Client: What chemical problem does this site pose for a nanobody?

Consultant: The target, an archaeal NYN domain-containing protein, offers a helical surface where small hydrophobic patches lie among polar and charged side chains. A binder has to cover the greasy parts without burying polar groups unpaired. All structures and binding effects here are model predictions, and experiments might show otherwise.

Client: The target sequence is: MQWSWKKNKIEGENIPIKTSEEMFNEAMEKGKVVAKRNAERSKRIRELREQLNQIVTKSTFAGSQYDKESFAAQAQGLKRQIEALEATVD

The starting nanobody is: DVQLQESGGGLVQAGGSLRLSCAASGSISDFFAIGWWRQAPGKEREFVARIDFEGIIELADSVKGRFTISIDSAENTLALQMNRLKPEDTAVYYCFAFADGYYWGQGTQVTVSS

This is the structural model for those sequences.
Amino acid sequence: MQWSWKKNKIEGENIPIKTSEEMFNEAMEKGKVVAKRNAERSKRIRELREQLNQIVTKSTFAGSQYDKESFAAQAQGLKRQIEALEATVD
Amino acid sequence: DVQLQESGGGLVQAGGSLRLSCAASGSISDFFAIGWWRQAPGKEREFVARIDFEGIIELADSVKGRFTISIDSAENTLALQMNRLKPEDTAVYYCFAFADGYYWGQGTQVTVSS
Repeated sequence: MQWSWKKNKIEGENIPIKTSEEMFNEAMEKGKVVAKRNAERSKRIRELREQLNQIVTKSTFAGSQYDKESFAAQAQGLKRQIEALEATVD
Repeated sequence: DVQLQESGGGLVQAGGSLRLSCAASGSISDFFAIGWWRQAPGKEREFVARIDFEGIIELADSVKGRFTISIDSAENTLALQMNRLKPEDTAVYYCFAFADGYYWGQGTQVTVSS
């Protein structure tokens, strides 16, 4: 059953009152979106940390100081990406 | 820039122990890794030990079971405890740090006599 305000096209449009079921479903969908974003962020952080581990190992055994310094720049870039992701809050 | 200063080297008889320290000017908690290399006369530098940003320790096979690496966060120092020393451990020991660059100390001499 619809009330007249729900089906009318008045200037400024009616703003329907959400039912308890609609509010529950919207909260559930928002929770799924947040959980998915958190999982993707965690996965990306793990991938970046693995890349950083590889850089640490490569830098240790690099044959020249120049190559070691190049790895330092790469490590700083990875660190900044990780910090940016860690600063993100839902 | 990071400055590193080693200390604790010296002369010791085979089977003895020494503890090396490395003081760092930058916070070690901000480094990607910190550790030790050594160089014996007439030889290339040899990796000894490292702690990385995840706390993972790597030791060269030649020192496993004899050397222990650790960080004192309060004093901002790296330590290398060297036990059951052998004449083959005779070398200059260099502290290194992997941070915003790659930095080395000036080295400290360890001499193990027969």

How do they meet?

Consultant: Numbering runs sequentially along each chain, with no antibody scheme. The binder's F32 in CDR1 packs against target L52, A75, Q76 and K79, while framework W37 and F47 cover target T60 and F61. In CDR2, R50 hydrogen-bonds to target T60 and E54 forms a salt bridge with target R49. CDR3 and framework W104 reach the target's stretch from Q65 to A75. Every change is made to the binder, in the best design so far, which we call the template.

Client: What does D52->Y do in CDR2?

Consultant: Predicted affinity decreases sharply. The aspartate only grazes target N53 and V56, and the mutant has no reliable pose. A large ring may not fit there. The template keeps D52.

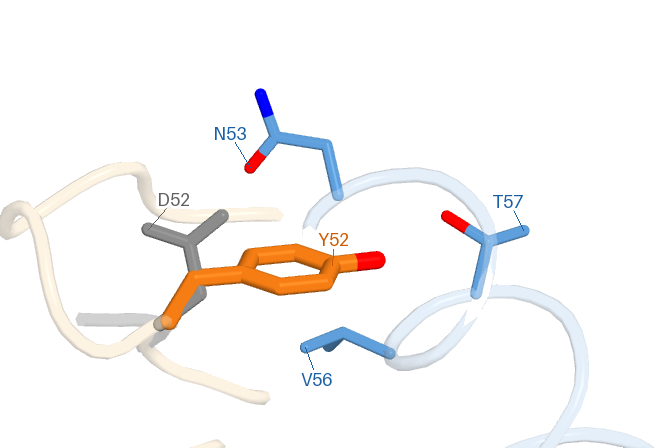
D52->Y laid onto the template's pose by target N53, V56 and T57, with the old side chain gray, the new one orange and target residues blue. Dashes in these pictures mark polar contacts in a single prediction; the text counts only contacts that most of the models share.

Client: And G101->Y in CDR3?

Consultant: It is computed to be strongly unfavorable. The glycine makes marginal contact with target E69 and A72. With tyrosine the complex cannot be placed confidently, so the cause is unclear.

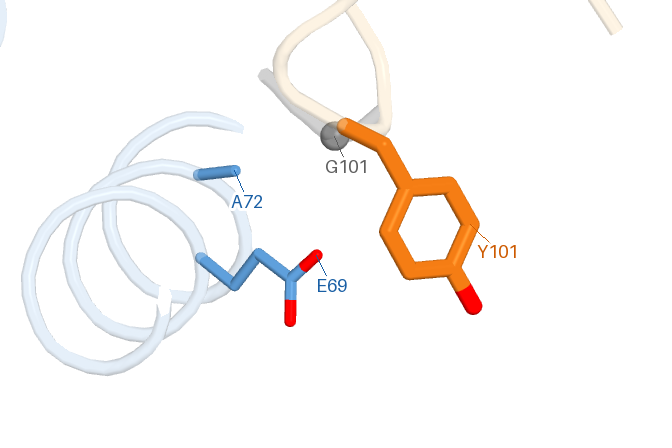
G101->Y beside target E69 and A72.

Client: How about F53->P in CDR2?

Consultant: Predicted affinity decreases a great deal. The phenylalanine rests on target R49, L52, N53 and V56, whereas the proline mutant finds no dependable pose. Proline removes the ring and restricts the backbone, and either could matter.

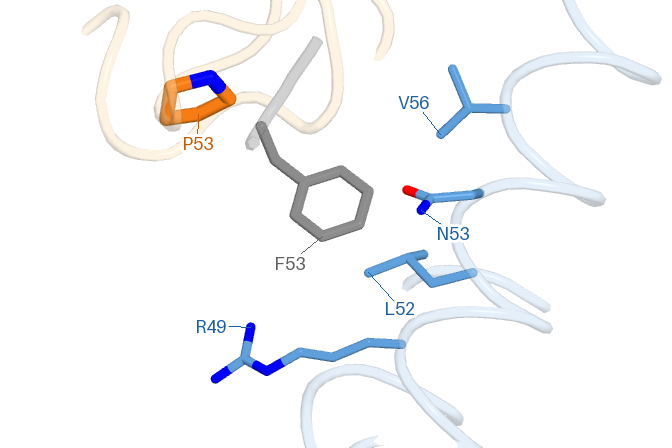
F53->P with target R49, L52, N53 and V56.

Client: What about G101->P?

Consultant: That is computed to be highly unfavorable, and the template stays. The glycine's light touch on target E69 and A72 gives way to an uncertain pose. Proline may forbid a backbone shape this loop needs.

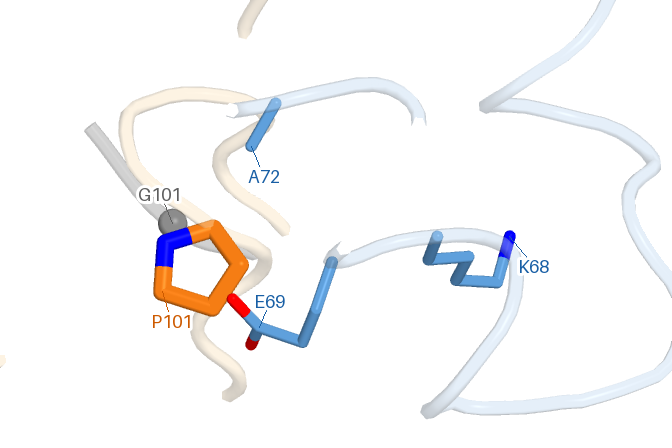
G101->P on the template's pose, near target K68, E69 and A72.

Client: And G101->W?

Consultant: Predicted affinity increases, making this mutant the template. Tryptophan packs against target K68, E69 and A72, plausibly covering surface that glycine leaves bare. Elsewhere, binder F32 gains target V56, while binder R50 and Y102 gain hydrogen bonds to target T57 and the K68 backbone. R50 leaves target V56, and binder F98 leaves target I55 and F71. The contacts do not explain why tyrosine fares so differently.

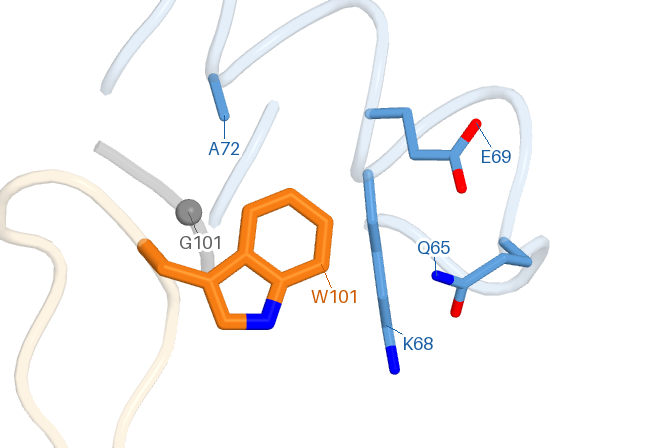
G101->W among target Q65, K68, E69 and A72.

Client: What happens with F98->I in CDR3?

Consultant: The change is computed to be favorable and is carried forward. Phenylalanine contacts target V56, S59, A72 and A75; isoleucine keeps S59 and A72 and adds T60. Binder E58 now reaches target F61, F96 reaches target T60, and Y102 hydrogen-bonds to the T60 backbone. Binder W37, F53 and W101 lose target T60, R49 and K68, respectively. The smaller side chain may let the binder settle more snugly around T60.

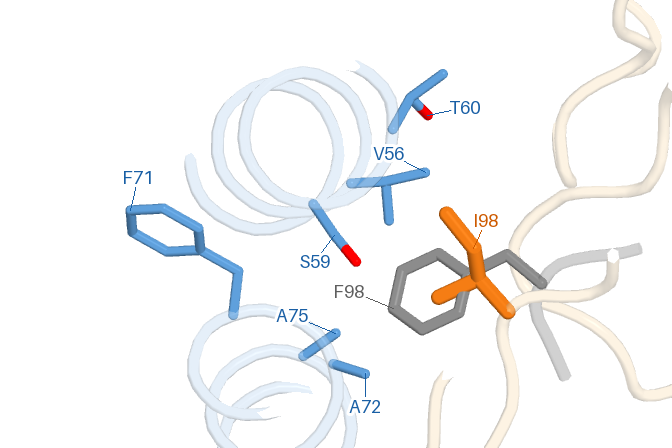
F98->I with target V56, S59, T60, F71, A72 and A75.

Client: What does F32->M do in CDR1?

Consultant: Predicted affinity decreases steeply. The ring spans target L52, V56, A75, Q76 and K79, and methionine yields no trustworthy pose. Hydrophobic character alone seems insufficient here.

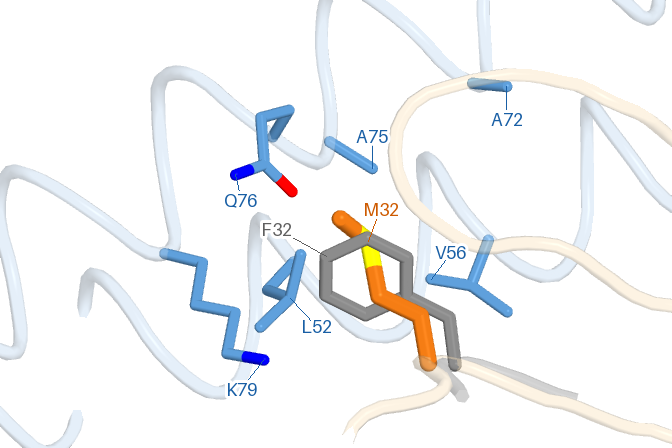
F32->M amid target L52, V56, A72, A75, Q76 and K79.

Client: And F32->I?

Consultant: It is computed to be unfavorable. Isoleucine retains target V56, A75, Q76 and K79 but misses L52. Binder W37 regains target T60, yet R50 loses its bond to target T57, and F53 slips off target N53 and V56. The shorter side chain probably fills the patch less well, so F32 stays.

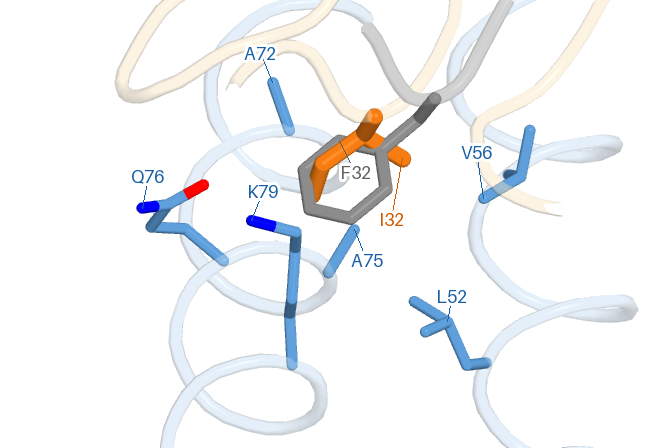
F32->I facing target L52, V56, A75, Q76 and K79.

Client: Suppose F32->S comes with F96->S in CDR3.

Consultant: Together they bring a large decrease in predicted affinity, with no convincing pose. Serine can hardly reproduce the packing of F32 on its hydrophobic patch or of F96 on target T60, but the two effects cannot be separated.

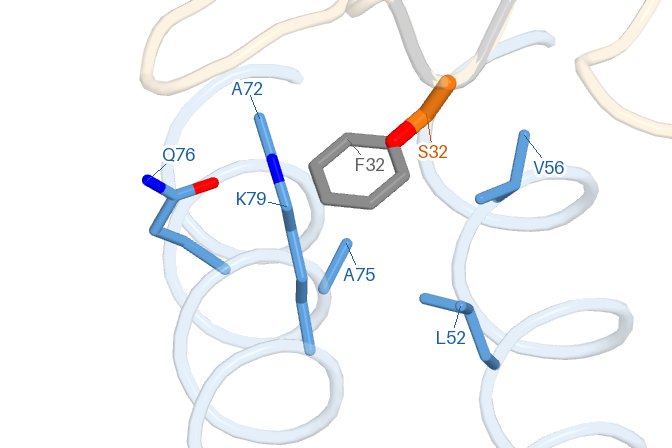
F32->S on the template's pose, by target L52, V56, A75, Q76 and K79.

Client: What about F32->D alone?

Consultant: It is computed to be very unfavorable, and the pose is unresolved. Although target K79 offers a positive charge nearby, placing a carboxylate against target L52, V56 and A75 probably costs too much lost hydration and packing.

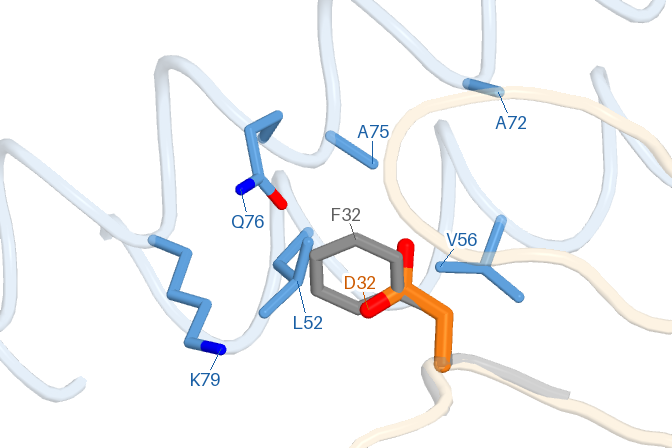
F32->D overlaid on the template's pose, with target L52, V56, A75, Q76 and K79.

Client: How does Y102->I fare in CDR3?

Consultant: Predicted affinity decreases greatly. Tyrosine packs against target S59, T60, K68 and E69, hydrogen-bonds to the T60 backbone, and uses its own backbone to bond with target Q65. Isoleucine gives no reliable pose. The loss could reflect the missing ring, the missing hydroxyl or branching close to the backbone.

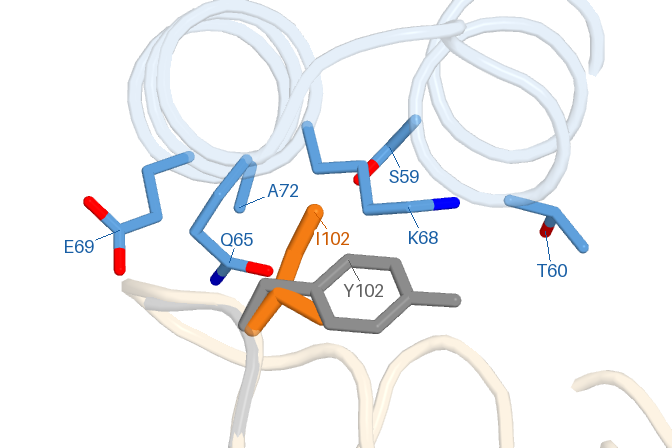
Y102->I on the template's pose, near target S59, T60, Q65, K68 and E69.

Client: And F53->V?

Consultant: The computed effect is strongly unfavorable. In this template the ring lies across target L52, N53 and V56. Valine may be too short to cover them, and the mutant cannot be positioned with confidence.

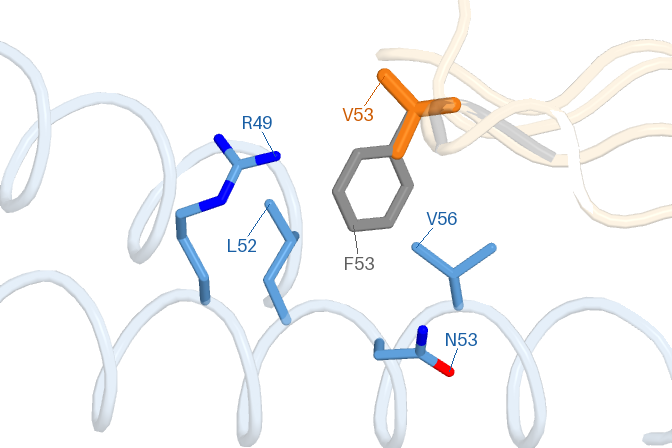
F53->V laid onto the template's pose, beside target R49, L52, N53 and V56.

Client: What about F53->Y?

Consultant: Predicted affinity is essentially unchanged, so the template keeps phenylalanine. Tyrosine still packs on target L52 and N53 and adds a hydrogen bond to N53. It loses target V56, and binder E54 loses its salt bridge to target R49. The gains and losses appear to cancel.

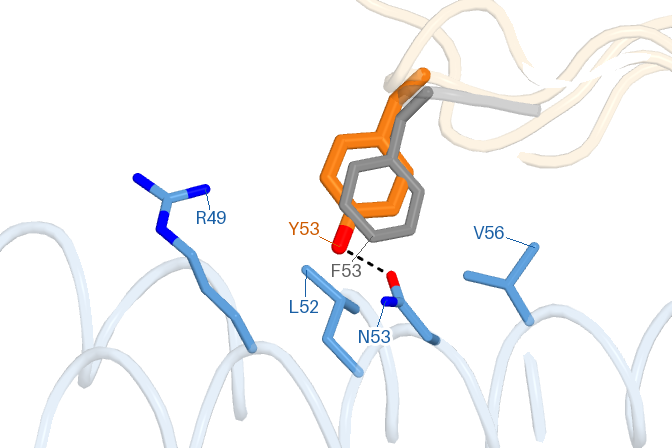
F53->Y next to target R49, L52, N53 and V56.

Client: And F53->T?

Consultant: Predicted affinity decreases. Threonine holds no lasting contact with the target, and the bridge from binder E54 to target R49 goes too. Since tyrosine loses that bridge without a net penalty, the missing ring is the likelier cause.

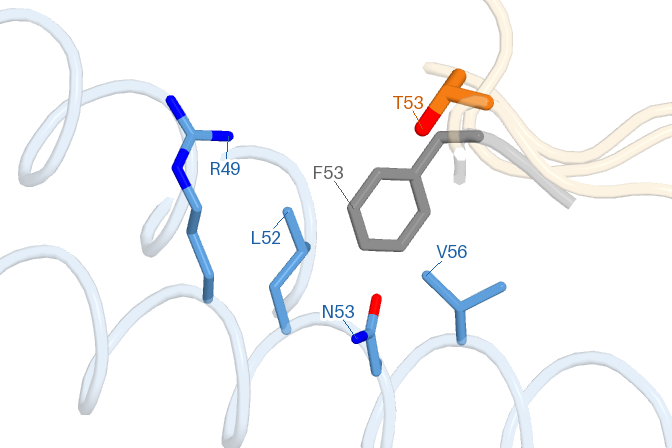
F53->T opposite target R49, L52, N53 and V56.

Client: What if D52->Y is paired with D100->P in CDR3?

Consultant: The pair is computed to be severely unfavorable, leaving no credible pose. In the template, D52 brushes target N53 and D100 rests against target Q76. D52->Y alone is already damaging in the starting design, so this says little about the proline.

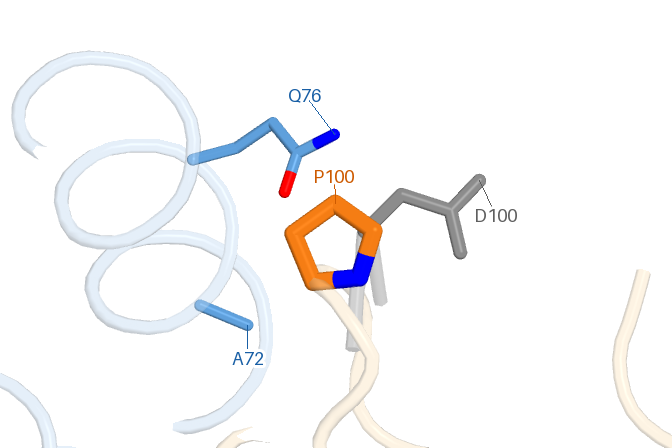
D100->P on the template's pose, near target A72 and Q76.

Client: And F53->T with F96->L?

Consultant: A large decrease in predicted affinity follows, and the pose becomes uncertain. The changes remove the rings lying on target L52, N53 and V56 and on target T60. Threonine alone does less harm, suggesting that F96 contributes, at least in this combination.

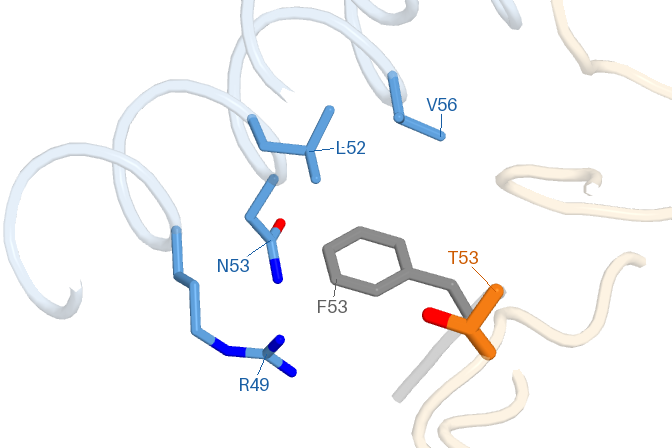
F53->T overlaid on the template's pose, with target R49, L52, N53 and V56.

Client: What do D30->P and F32->L do together in CDR1?

Consultant: They are computed to be markedly unfavorable, with no dependable pose. D30 only skims target K79, whereas F32 covers the patch around target L52, V56 and A75. Losing that ring fits the other results at 32, but proline could also distort the loop.

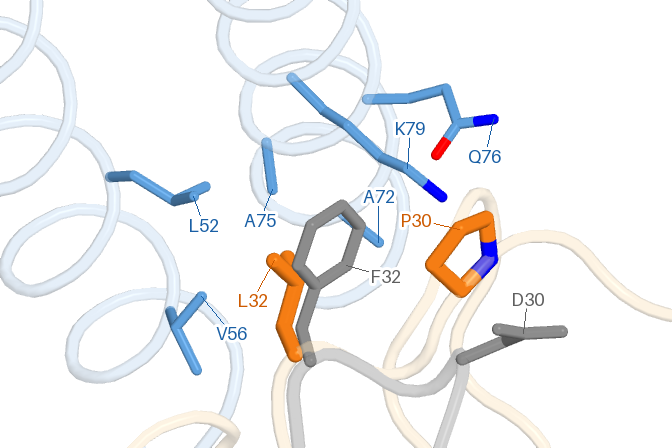
D30->P and F32->L on the template's pose, by target L52, V56, A75, Q76 and K79.

Client: How about W101->K with Y102->F?

Consultant: Predicted affinity increases, and both changes enter the template. The tryptophan packs only on target E69 by this stage, and lysine lightly touches E69 and A72. Its charge may suit the glutamate, though no salt bridge appears. F102 keeps packing on target S59 and K68 but gives up T60, including the hydrogen bond, and its link to E69 is now a backbone hydrogen bond, replacing the one to Q65. The hydroxyl thus seems dispensable here. The contacts do not readily explain the gain, and neither change can be credited alone.

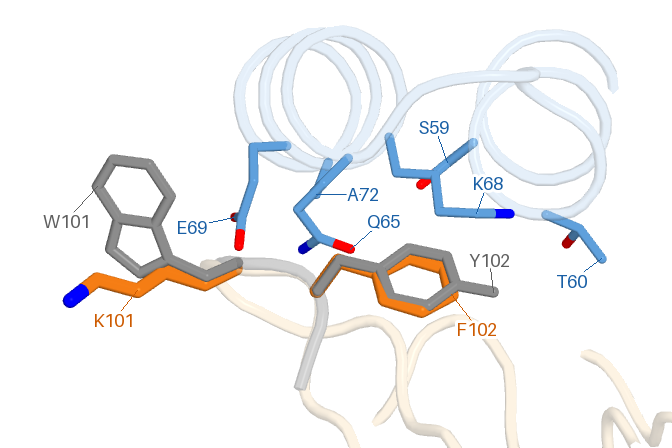
W101->K and Y102->F with target S59, T60, Q65, K68, E69 and A72.

Client: And G55->D in CDR2?

Consultant: It is computed to be about neutral, and glycine stays. Neither residue makes steady contact with the target, which probably explains the indifference.

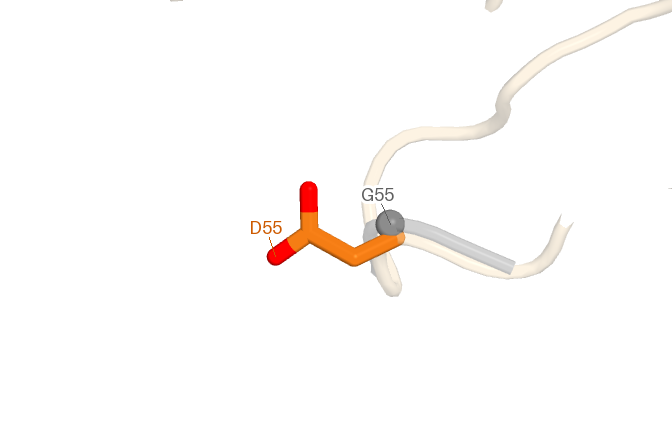
G55->D, with no target residue close enough to be drawn.

Client: Which design is best overall?

Consultant: The one carrying F98->I, G101->K and Y102->F. Its predicted affinity is far above that of the start, and its modelled interface is confident.

Its sequence is: DVQLQESGGGLVQAGGSLRLSCAASGSISDFFAIGWWRQAPGKEREFVARIDFEGIIELADSVKGRFTISIDSAENTLALQMNRLKPEDTAVYYCFAIADKFYWGQGTQVTVSS

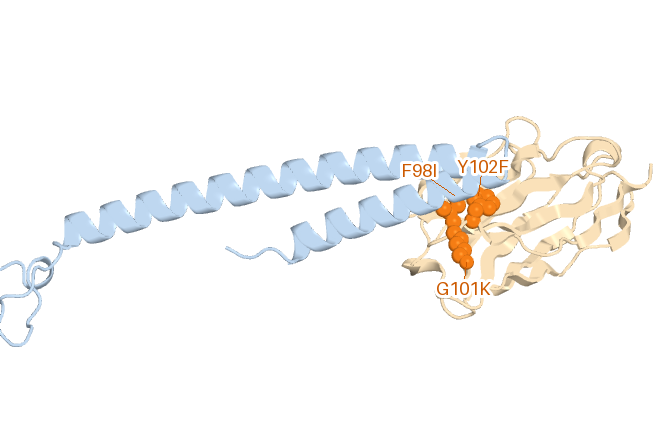
The whole final complex, with the target pale blue, the binder pale orange and side chains that differ from the start as orange spheres.

Client: So what does this target want from a binder?

Consultant: The predictions favor aromatic rings at three binder positions: phenylalanine at 32 against target L52, V56, A75, Q76 and K79; phenylalanine or tyrosine at 53 against target L52 and N53; and a ring at 102 against target S59 and K68. At 98 they prefer the more compact isoleucine, beside target S59, T60 and A72. Position 101 accepts tryptophan, or lysine when paired with F102.

Around these, binder W37, F47, E58 and F96 cover target T60 and F61. Binder R50 hydrogen-bonds to target T57 and T60, D52 to target N53, and W104 to target Q65. Most of these supporting residues are untested individually.

The predictions argue against replacing the rings at 32, 53 or 102 with aliphatic side chains, against small polar ones at 32 or 53, against proline at 53 or 101, and against tyrosine at 52 or 101.